# Edits to a minibinder against a PilT protein-like target

The target is a PilT protein-like sequence from Acetobacteraceae: MLPLDIQLARELGRMTQAVRQAGRMPEMADLSIAATAIVRGYVMLTRNLRYFQGTGVTALDPFESLPTQG

The starting binder: PPPKVIIAFPLPDEERKKPGGAEAAIKEMEKILEHIEKRFPNSEAVKNAKKQLKELKKLAKEGGSFAFAVFIYLD

The two are predicted to dock like this:
Amino acid sequence: MLPLDIQLARELGRMTQAVRQAGRMPEMADLSIAATAIVRGYVMLTRNLRYFQGTGVTALDPFESLPTQG
Amino acid sequence: PPPKVIIAFPLPDEERKKPGGAEAAIKEMEKILEHIEKRFPNSEAVKNAKKQLKELKKLAKEGGSFAFAVFIYLD
């Protein structure tokens, strides 16, 4: 089991490469937030879904939907 | 495991990066949190997120980082 800081670094690297190949350059701080969500299994709530396309993050617009709690 | 939530930059990227955009993004985060509170009115996660947002507002006034995130754990 990899430590979370190493998992985050690997995911950030993968994510950066993926978005650059798609011709995008989101801010690194924003990519770090998305990578954190992926590594921890979080759902990202944002009104700007298009900005995070290609990152692989699970994102929702909270004014359109929210994750269901059982 | 229960889903956990992160709020990131609710404004379009162009508006978020303008002067005053961090403050505007925080106001939108407040609206999102108020909306979530209607869905989960007794959640400790909402209560804790309000505390995090209060600290982010303080940082934004002091010229803090543009990359803000609020972590919410829905129970």

Every structure and every effect on binding described here comes from computation, not experiment.

## 1. p.Val5Ile + p.Phe9Lys

Were the binder to take on p.Val5Ile + p.Phe9Lys, the predicted result would be a loss of binding. Both sit in its first strand, where Val5 rests against target Leu45 and Phe9 against target Ile33. The variant cannot be placed reliably on the target. A charge beside isoleucine may be costly, but the edits are not separated, and the starting design remains the current lead.

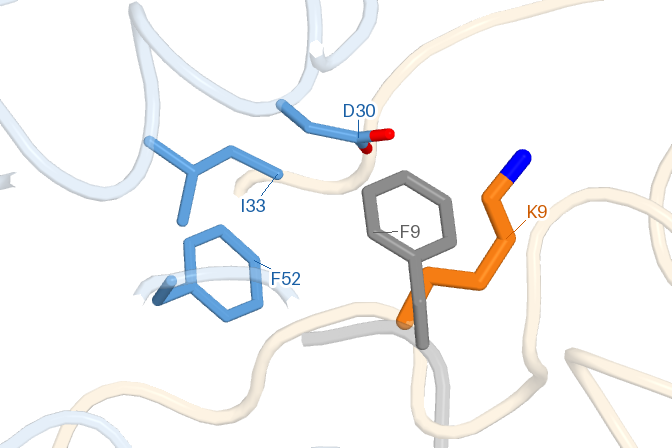
Binder edit p.Phe9Lys near target Asp30, Ile33 and Phe52, with the old side chain gray, the new one orange and target residues blue. These views use one predicted model apiece and draw its polar contacts as dashes; some don't hold up in repeat predictions, and the text doesn't count them.

## 2. p.Ala8Val

With p.Ala8Val, the binder is predicted to hold the target more tightly. Ala8, in the first strand, lies against target Met44 and Phe52, whereas valine only grazes target Leu45. The binder repositions, and its Val5 takes over from Lys4 both the contact with target Tyr42 and the backbone bond to target Val43. The strand appears to slip by one residue, so the gain probably comes from the new alignment. This variant becomes the current lead.

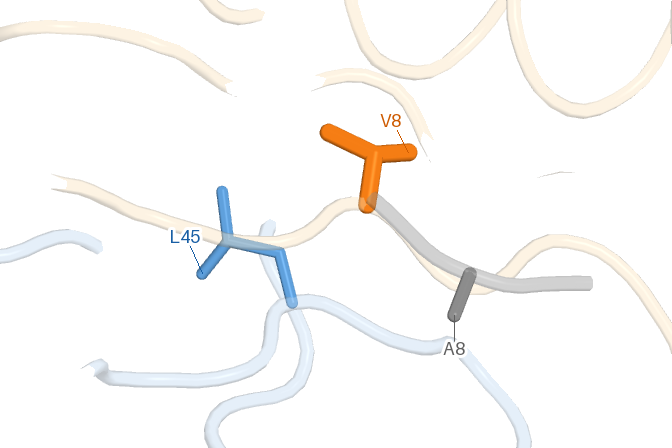
Binder edit p.Ala8Val beside target Leu45, with the old binder laid onto the new pose.

## 3. p.Arg39Lys + p.Asp75Asn

By the model's reckoning, the p.Arg39Lys + p.Asp75Asn variant binds about as well as the current lead. In the binder's second helix, Lys39 reaches target Leu66, where arginine has no lasting contact. Neither residue at the binder's C-terminus engages the target consistently. The edits are not kept.

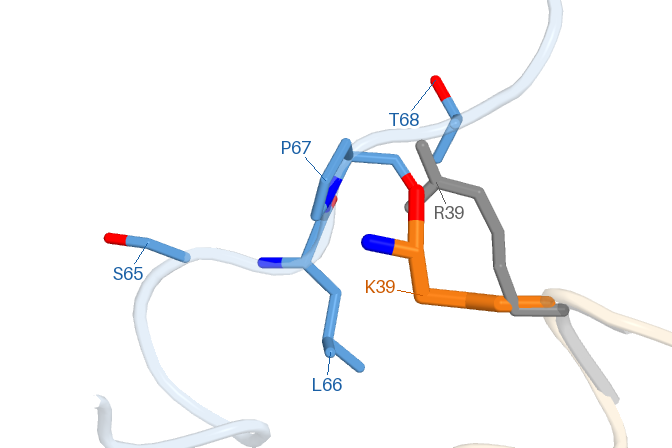
Binder edit p.Arg39Lys near target Ser65, Leu66 and Pro67.

## 4. p.Val5Ile + p.His35Arg + p.Ala69Pro

Under p.Val5Ile + p.His35Arg + p.Ala69Pro, predicted binding is worse. Binder Val5 pairs with the target's strand, while binder His35, in the second helix, lies against target Pro62 and Phe63 and hydrogen-bonds to the Pro62 backbone. Binder Ala69 is in a loop with no regular partner. No dependable complex emerges to show which edit is responsible, and all are dropped.

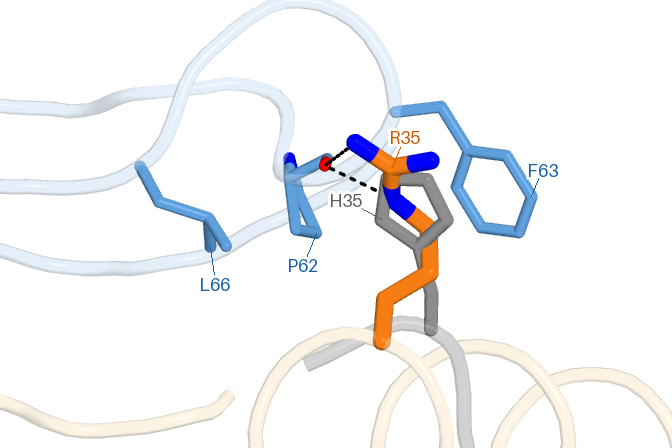
Binder edit p.His35Arg near target Pro62, Phe63 and Leu66.

## 5. p.Arg39Lys + p.Phe40Trp + p.Asp75Asn

The binder is modified through p.Arg39Lys + p.Phe40Trp + p.Asp75Asn, and its predicted affinity rises. Binder Phe40, in the loop after the second helix, has no stable target contact. Tryptophan, larger and able to donate a hydrogen bond, lies against target Leu66 and Gln69 and bonds to the latter. Binder Ile6 also gains target Pro67. Since the other two edits are about neutral in variant 3, the credit goes to Trp40. All three are carried forward.

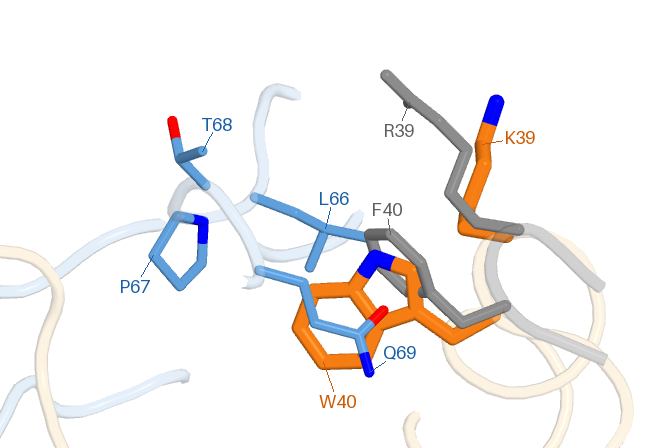
Binder edits p.Phe40Trp + p.Arg39Lys near target Leu66, Pro67 and Gln69.

## 6. p.Phe9Tyr + p.Trp40Leu

Were the binder to adopt p.Phe9Tyr + p.Trp40Leu, the model would expect weaker binding. Binder Phe9 now fills a largely hydrophobic pocket lined by target Asp30, Ile33, Met44, Thr46, Tyr51 and Phe52. Tyrosine adds a hydrogen bond to Asp30 but no longer nestles against Met44, Thr46 or Tyr51. Binder Leu40 loses the tryptophan's contacts altogether. Either loss could outweigh the new bond, and the current lead stands.

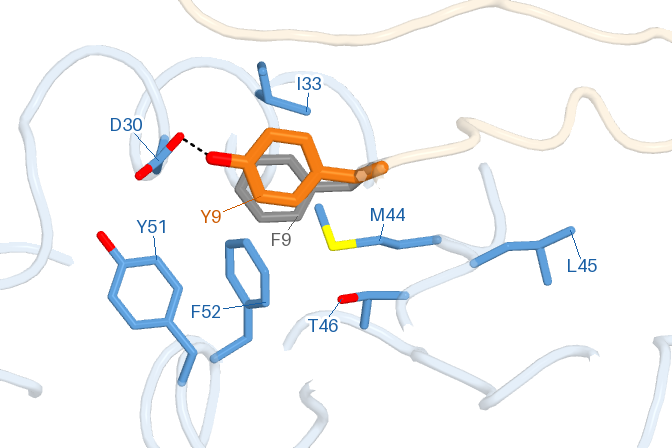
Binder edit p.Phe9Tyr among target Asp30, Ile33, Met44, Tyr51 and Phe52.

## 7. p.Ile7Trp

With p.Ile7Trp, the binder is predicted to hold the target far more loosely. Binder Ile7 makes backbone bonds to target Val43 and Leu45, with its side chain among target Ile33, Ala37 and Tyr42. The variant has no trustworthy placement and is discarded. A rigid double ring is probably too large to fit there while the strands stay paired.

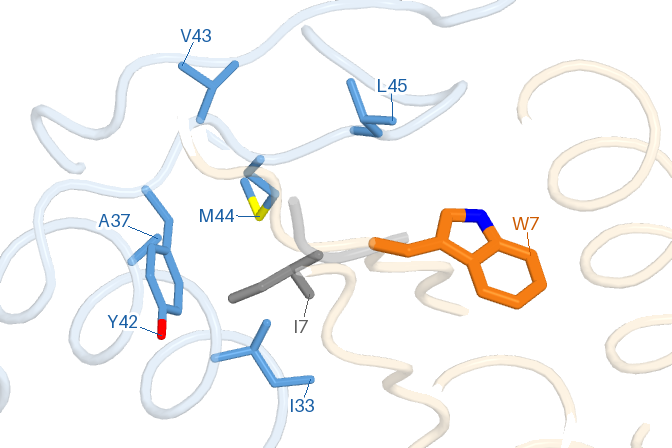
Binder edit p.Ile7Trp among target Ile33, Ala37 and Tyr42.

## 8. p.Phe9Trp + p.Ile32Pro

By the model's reckoning, the p.Phe9Trp + p.Ile32Pro variant is a much weaker binder than the current lead. Binder Phe9 occupies the pocket, and binder Ile32 rests on target Pro62 from the second helix. The new complex is too uncertain to read. Tryptophan could overfill the pocket, proline could break the helix, or both. Neither is kept.

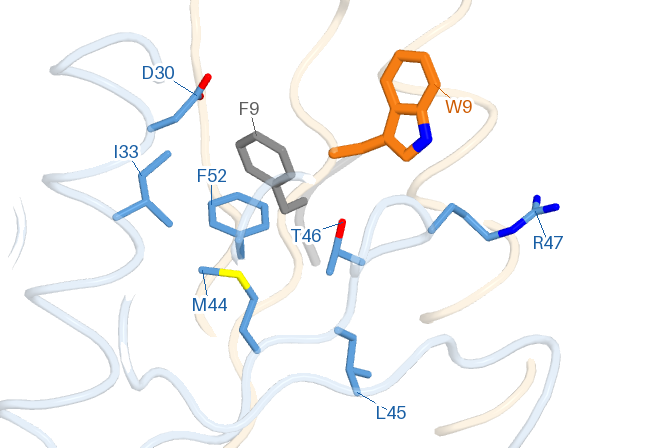
Binder edit p.Phe9Trp near target Ile33, Met44 and Phe52.

## 9. p.Val8Leu + p.Glu28Lys

Under p.Val8Leu + p.Glu28Lys, computed binding is far worse. Binder Val8 only brushes target Leu45, as binder Glu28, in the second helix, does target Arg47. The variant finds no reliable position and is dropped. Such light contacts explain little, though lysine may repel Arg47 and leucine may upset the alignment that came with valine.

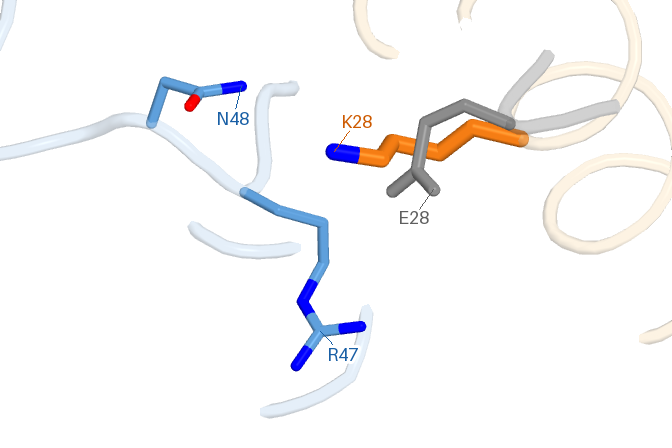
Binder edit p.Glu28Lys near target Arg47 and Asn48, with the variant laid onto the earlier design's pose.

## 10. p.Val5Ile + p.His35Arg

The binder is altered through p.Val5Ile + p.His35Arg, and its predicted affinity falls steeply. As in variant 4, the edits replace binder Val5 beside target Tyr42 and binder His35 beside target Pro62 and Phe63, and the placement becomes unreliable. The pair is therefore unfavorable even without Pro69, though the individual effects remain unknown. The current lead is retained.

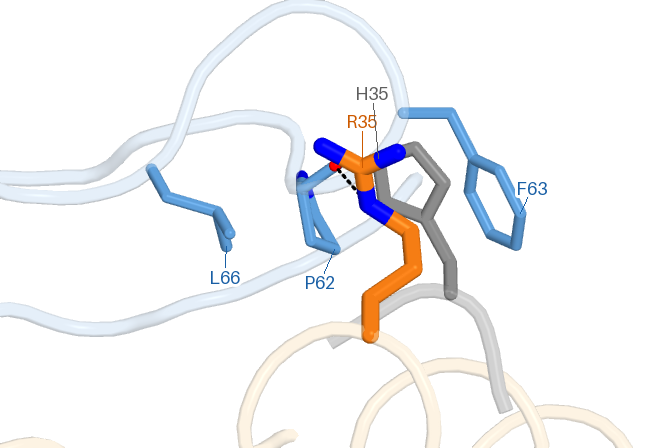
Binder edit p.His35Arg beside target Pro62, Phe63 and Leu66.

## 11. p.Arg16Trp

Were the binder to take on p.Arg16Trp, the expected result would be a loss of binding. Arg16, in the binder's first helix, makes only glancing contact with target Asp30, and tryptophan finds no lasting partner. Binder Ala69 gains target Ile33, but the likely cost is removing a positive charge near an acidic residue. Arginine stays.

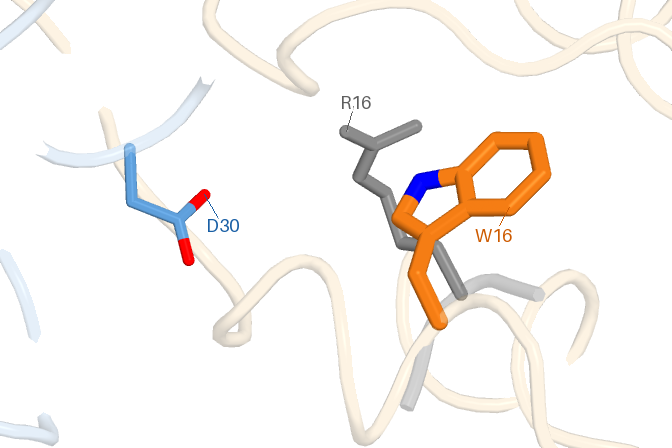
Binder edit p.Arg16Trp near target Asp30.

## 12. p.Pro3Ile + p.Ile36Trp + p.Lys39Ile

With p.Pro3Ile + p.Ile36Trp + p.Lys39Ile, the binder is modelled as gripping the target much more loosely. Binder Pro3, just before the first strand, meets target Val43 and Pro67. In the second helix, binder Ile36 and Lys39 meet target Leu45 and Leu66, respectively. Tryptophan may crowd Leu45, but no credible complex is available to check, and the edits are set aside.

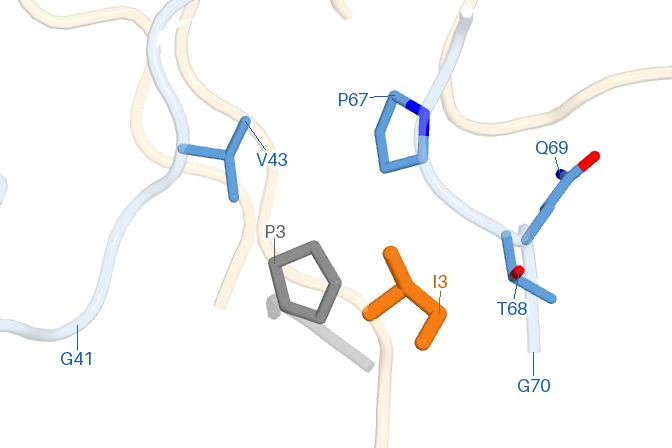
Binder edit p.Pro3Ile near target Val43 and Pro67, with the variant laid onto the earlier design's pose.

## 13. p.Val8Leu + p.Pro12Tyr + p.Trp40Ser

By the model's reckoning, the p.Val8Leu + p.Pro12Tyr + p.Trp40Ser variant binds far more weakly than the current lead. Besides replacing binder Val8, it removes a loop proline that lies against target Asn48 and Tyr51, and the tryptophan that covers target Leu66 and Gln69. Serine is probably too small to substitute, but the placement is uncertain and no single cause stands out. Nothing is carried forward.

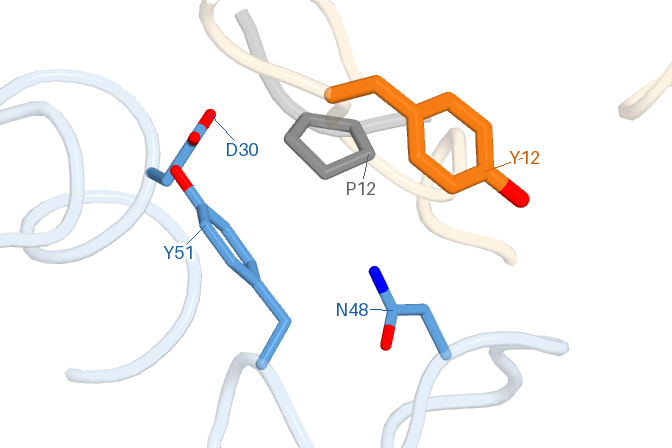
Binder edit p.Pro12Tyr near target Asp30, Asn48 and Tyr51.

## 14. p.Pro2Val

Under p.Pro2Val, predicted binding is essentially unaffected. Near the binder's N-terminus, proline skims target Thr68 and Gly70, while valine settles against target Gln69 and Gly70. Contact between two probably mobile chain ends seems to be worth little, and proline stays.

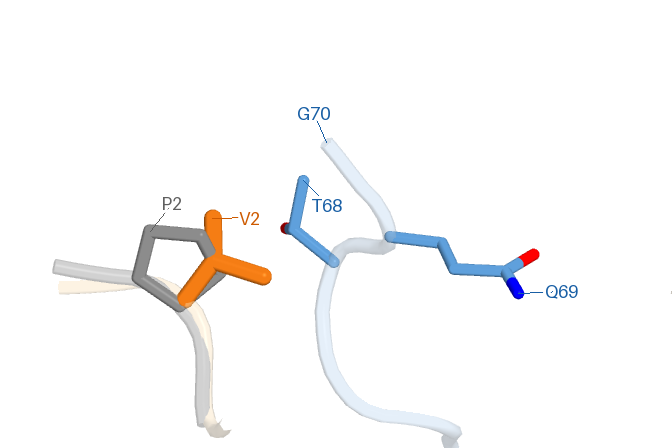
Binder edit p.Pro2Val near target Thr68, Gln69 and Gly70.

## 15. p.Pro10Glu + p.Glu28Phe + p.Ile32Phe

The binder is modified through p.Pro10Glu + p.Glu28Phe + p.Ile32Phe, and its computed affinity drops sharply. Binder Pro10, just past the first strand, makes a backbone hydrogen bond to target Asn48, while binder Glu28 and Ile32 face target Arg47 and Pro62, respectively. The variant cannot be positioned with confidence and is dropped. Two new rings may crowd the helix face, or the loop may need proline's rigidity.

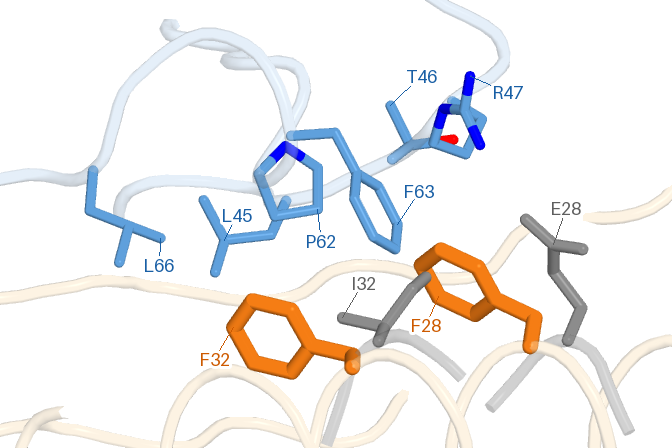
Binder edits p.Ile32Phe + p.Glu28Phe near target Arg47, Pro62 and Phe63, with the variant laid onto the earlier design's pose.

## 16. p.Pro1Ser + p.Pro3His

Were the binder to adopt p.Pro1Ser + p.Pro3His, the predicted result would be an improvement in binding. At its N-terminus, Ser1 comes just within reach of target Gly70, and His3 gives up the proline's contacts with target Val43 and Pro67. Elsewhere, binder Ala67 gains target Ile33. These contacts do not readily explain the gain. Both edits pass into the current lead.

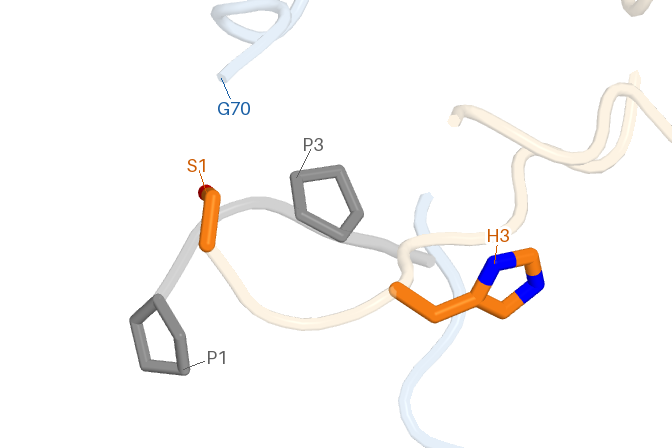
Binder edits p.Pro3His + p.Pro1Ser with target Gly70, the old binder laid onto the new pose.

## 17. p.Val8Ala + p.Trp40Phe

With p.Val8Ala + p.Trp40Phe, the binder is predicted to hold the target far more loosely. These edits restore two starting residues, giving up the valine that accompanied the strand's realignment and the tryptophan against target Leu66 and Gln69. The complex becomes unreliable. The loss fits variants 2 and 5, although it cannot be divided between the edits. Val8 and Trp40 stay.

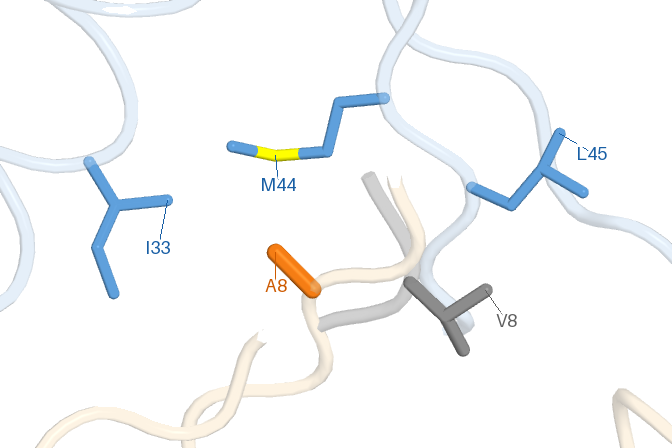
Binder edit p.Val8Ala near target Ile33, Met44 and Leu45, with the variant laid onto the earlier design's pose.

## 18. p.Ile7Met + p.Ala69Pro

By the model's reckoning, the p.Ile7Met + p.Ala69Pro variant is a stronger binder than the current lead. Binder Met7 keeps isoleucine's contacts and backbone bonds and adds target Met44. Unlike tryptophan, its slim, flexible chain can presumably follow the available space. Binder Pro69 sits firmly against target Ile33, which alanine only grazes. Either may contribute, despite lost hydrogen bonds to target Thr46 and Asn48. Both edits are kept.

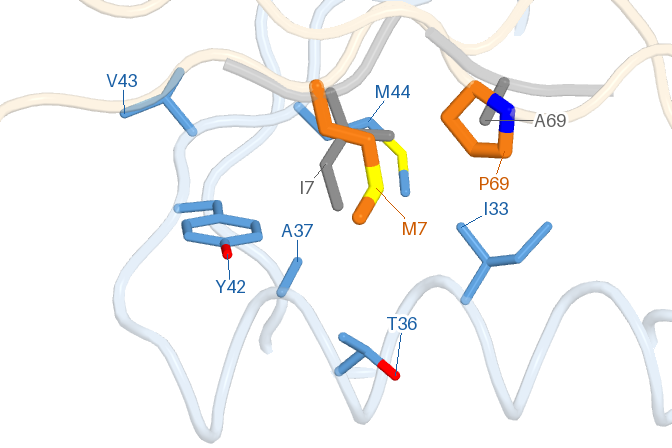
Binder edits p.Ile7Met + p.Ala69Pro among target Ile33, Ala37, Tyr42 and Met44.

## 19. p.Phe9Val + p.Asp13Pro + p.His35Arg

Under p.Phe9Val + p.Asp13Pro + p.His35Arg, predicted binding is far worse. Binder Val9 still reaches target Met44 and Phe52 but leaves the rest of the pocket. Binder Arg35 loses histidine's hydrogen bond and only brushes target Pro62 and Leu66. In the first helix, binder Pro13 removes a negative charge near target Glu27 and Asp30, and binder Lys17 gains a salt bridge to Glu27. Better charge matching apparently cannot offset the lost contacts, and the current lead stands.

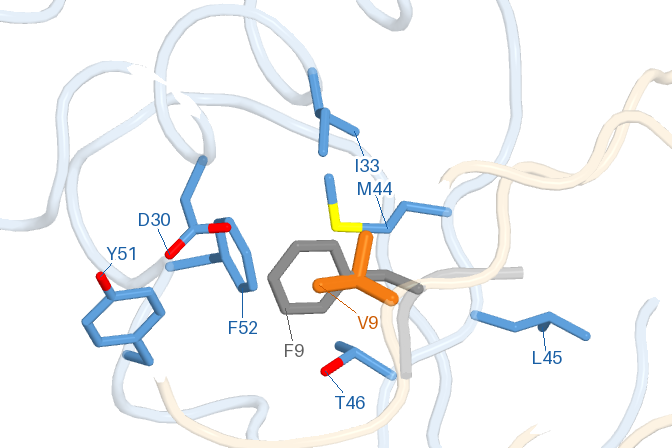
Binder edit p.Phe9Val among target Ile33, Met44, Tyr51 and Phe52.

## The best design

Variant 18 is the best overall, with a confidently modelled interface and far better predicted binding than the start. It carries p.Pro1Ser + p.Pro3His + p.Ile7Met + p.Ala8Val + p.Arg39Lys + p.Phe40Trp + p.Ala69Pro + p.Asp75Asn.

Its sequence: SPHKVIMVFPLPDEERKKPGGAEAAIKEMEKILEHIEKKWPNSEAVKNAKKQLKELKKLAKEGGSFAFPVFIYLN

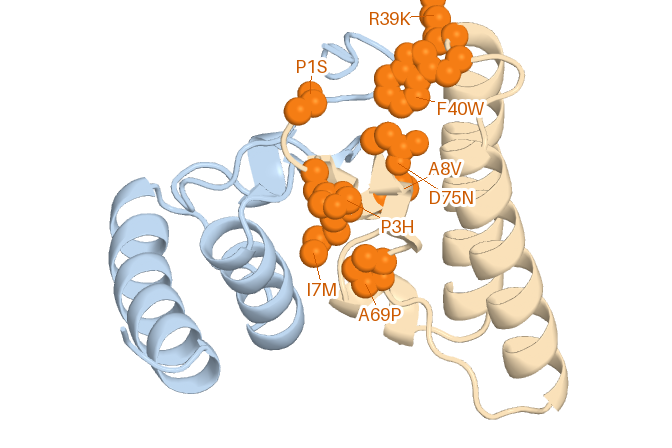
The whole final complex, with the target pale blue, the binder pale orange and side chains that differ from the start as orange spheres.

## What this target wants

The predictions favor a binder strand paired with the backbone of target Val43 and Leu45. Along it, they favor valine at binder positions 5 and 8, a slim hydrophobic side chain at 7, and phenylalanine at 9 in the pocket around target Ile33, Met44 and Phe52. Position 8 seems to matter through strand alignment more than direct contact.

Beside the strand, they favor binder Ile32 and His35 against target Pro62, Ile36 against target Leu45, Trp40 over target Leu66 and Gln69, and a positive charge at binder position 16 near target Asp30. Binder Pro69 suits target Ile33, though its own contribution is unresolved.

The clearest things to avoid are tryptophan at binder positions 7 and 16. Every variant that replaces binder Val5, Phe9, Ile32, His35 or Trp40 is also predicted to bind more weakly, but always alongside other edits, so those warnings are less certain.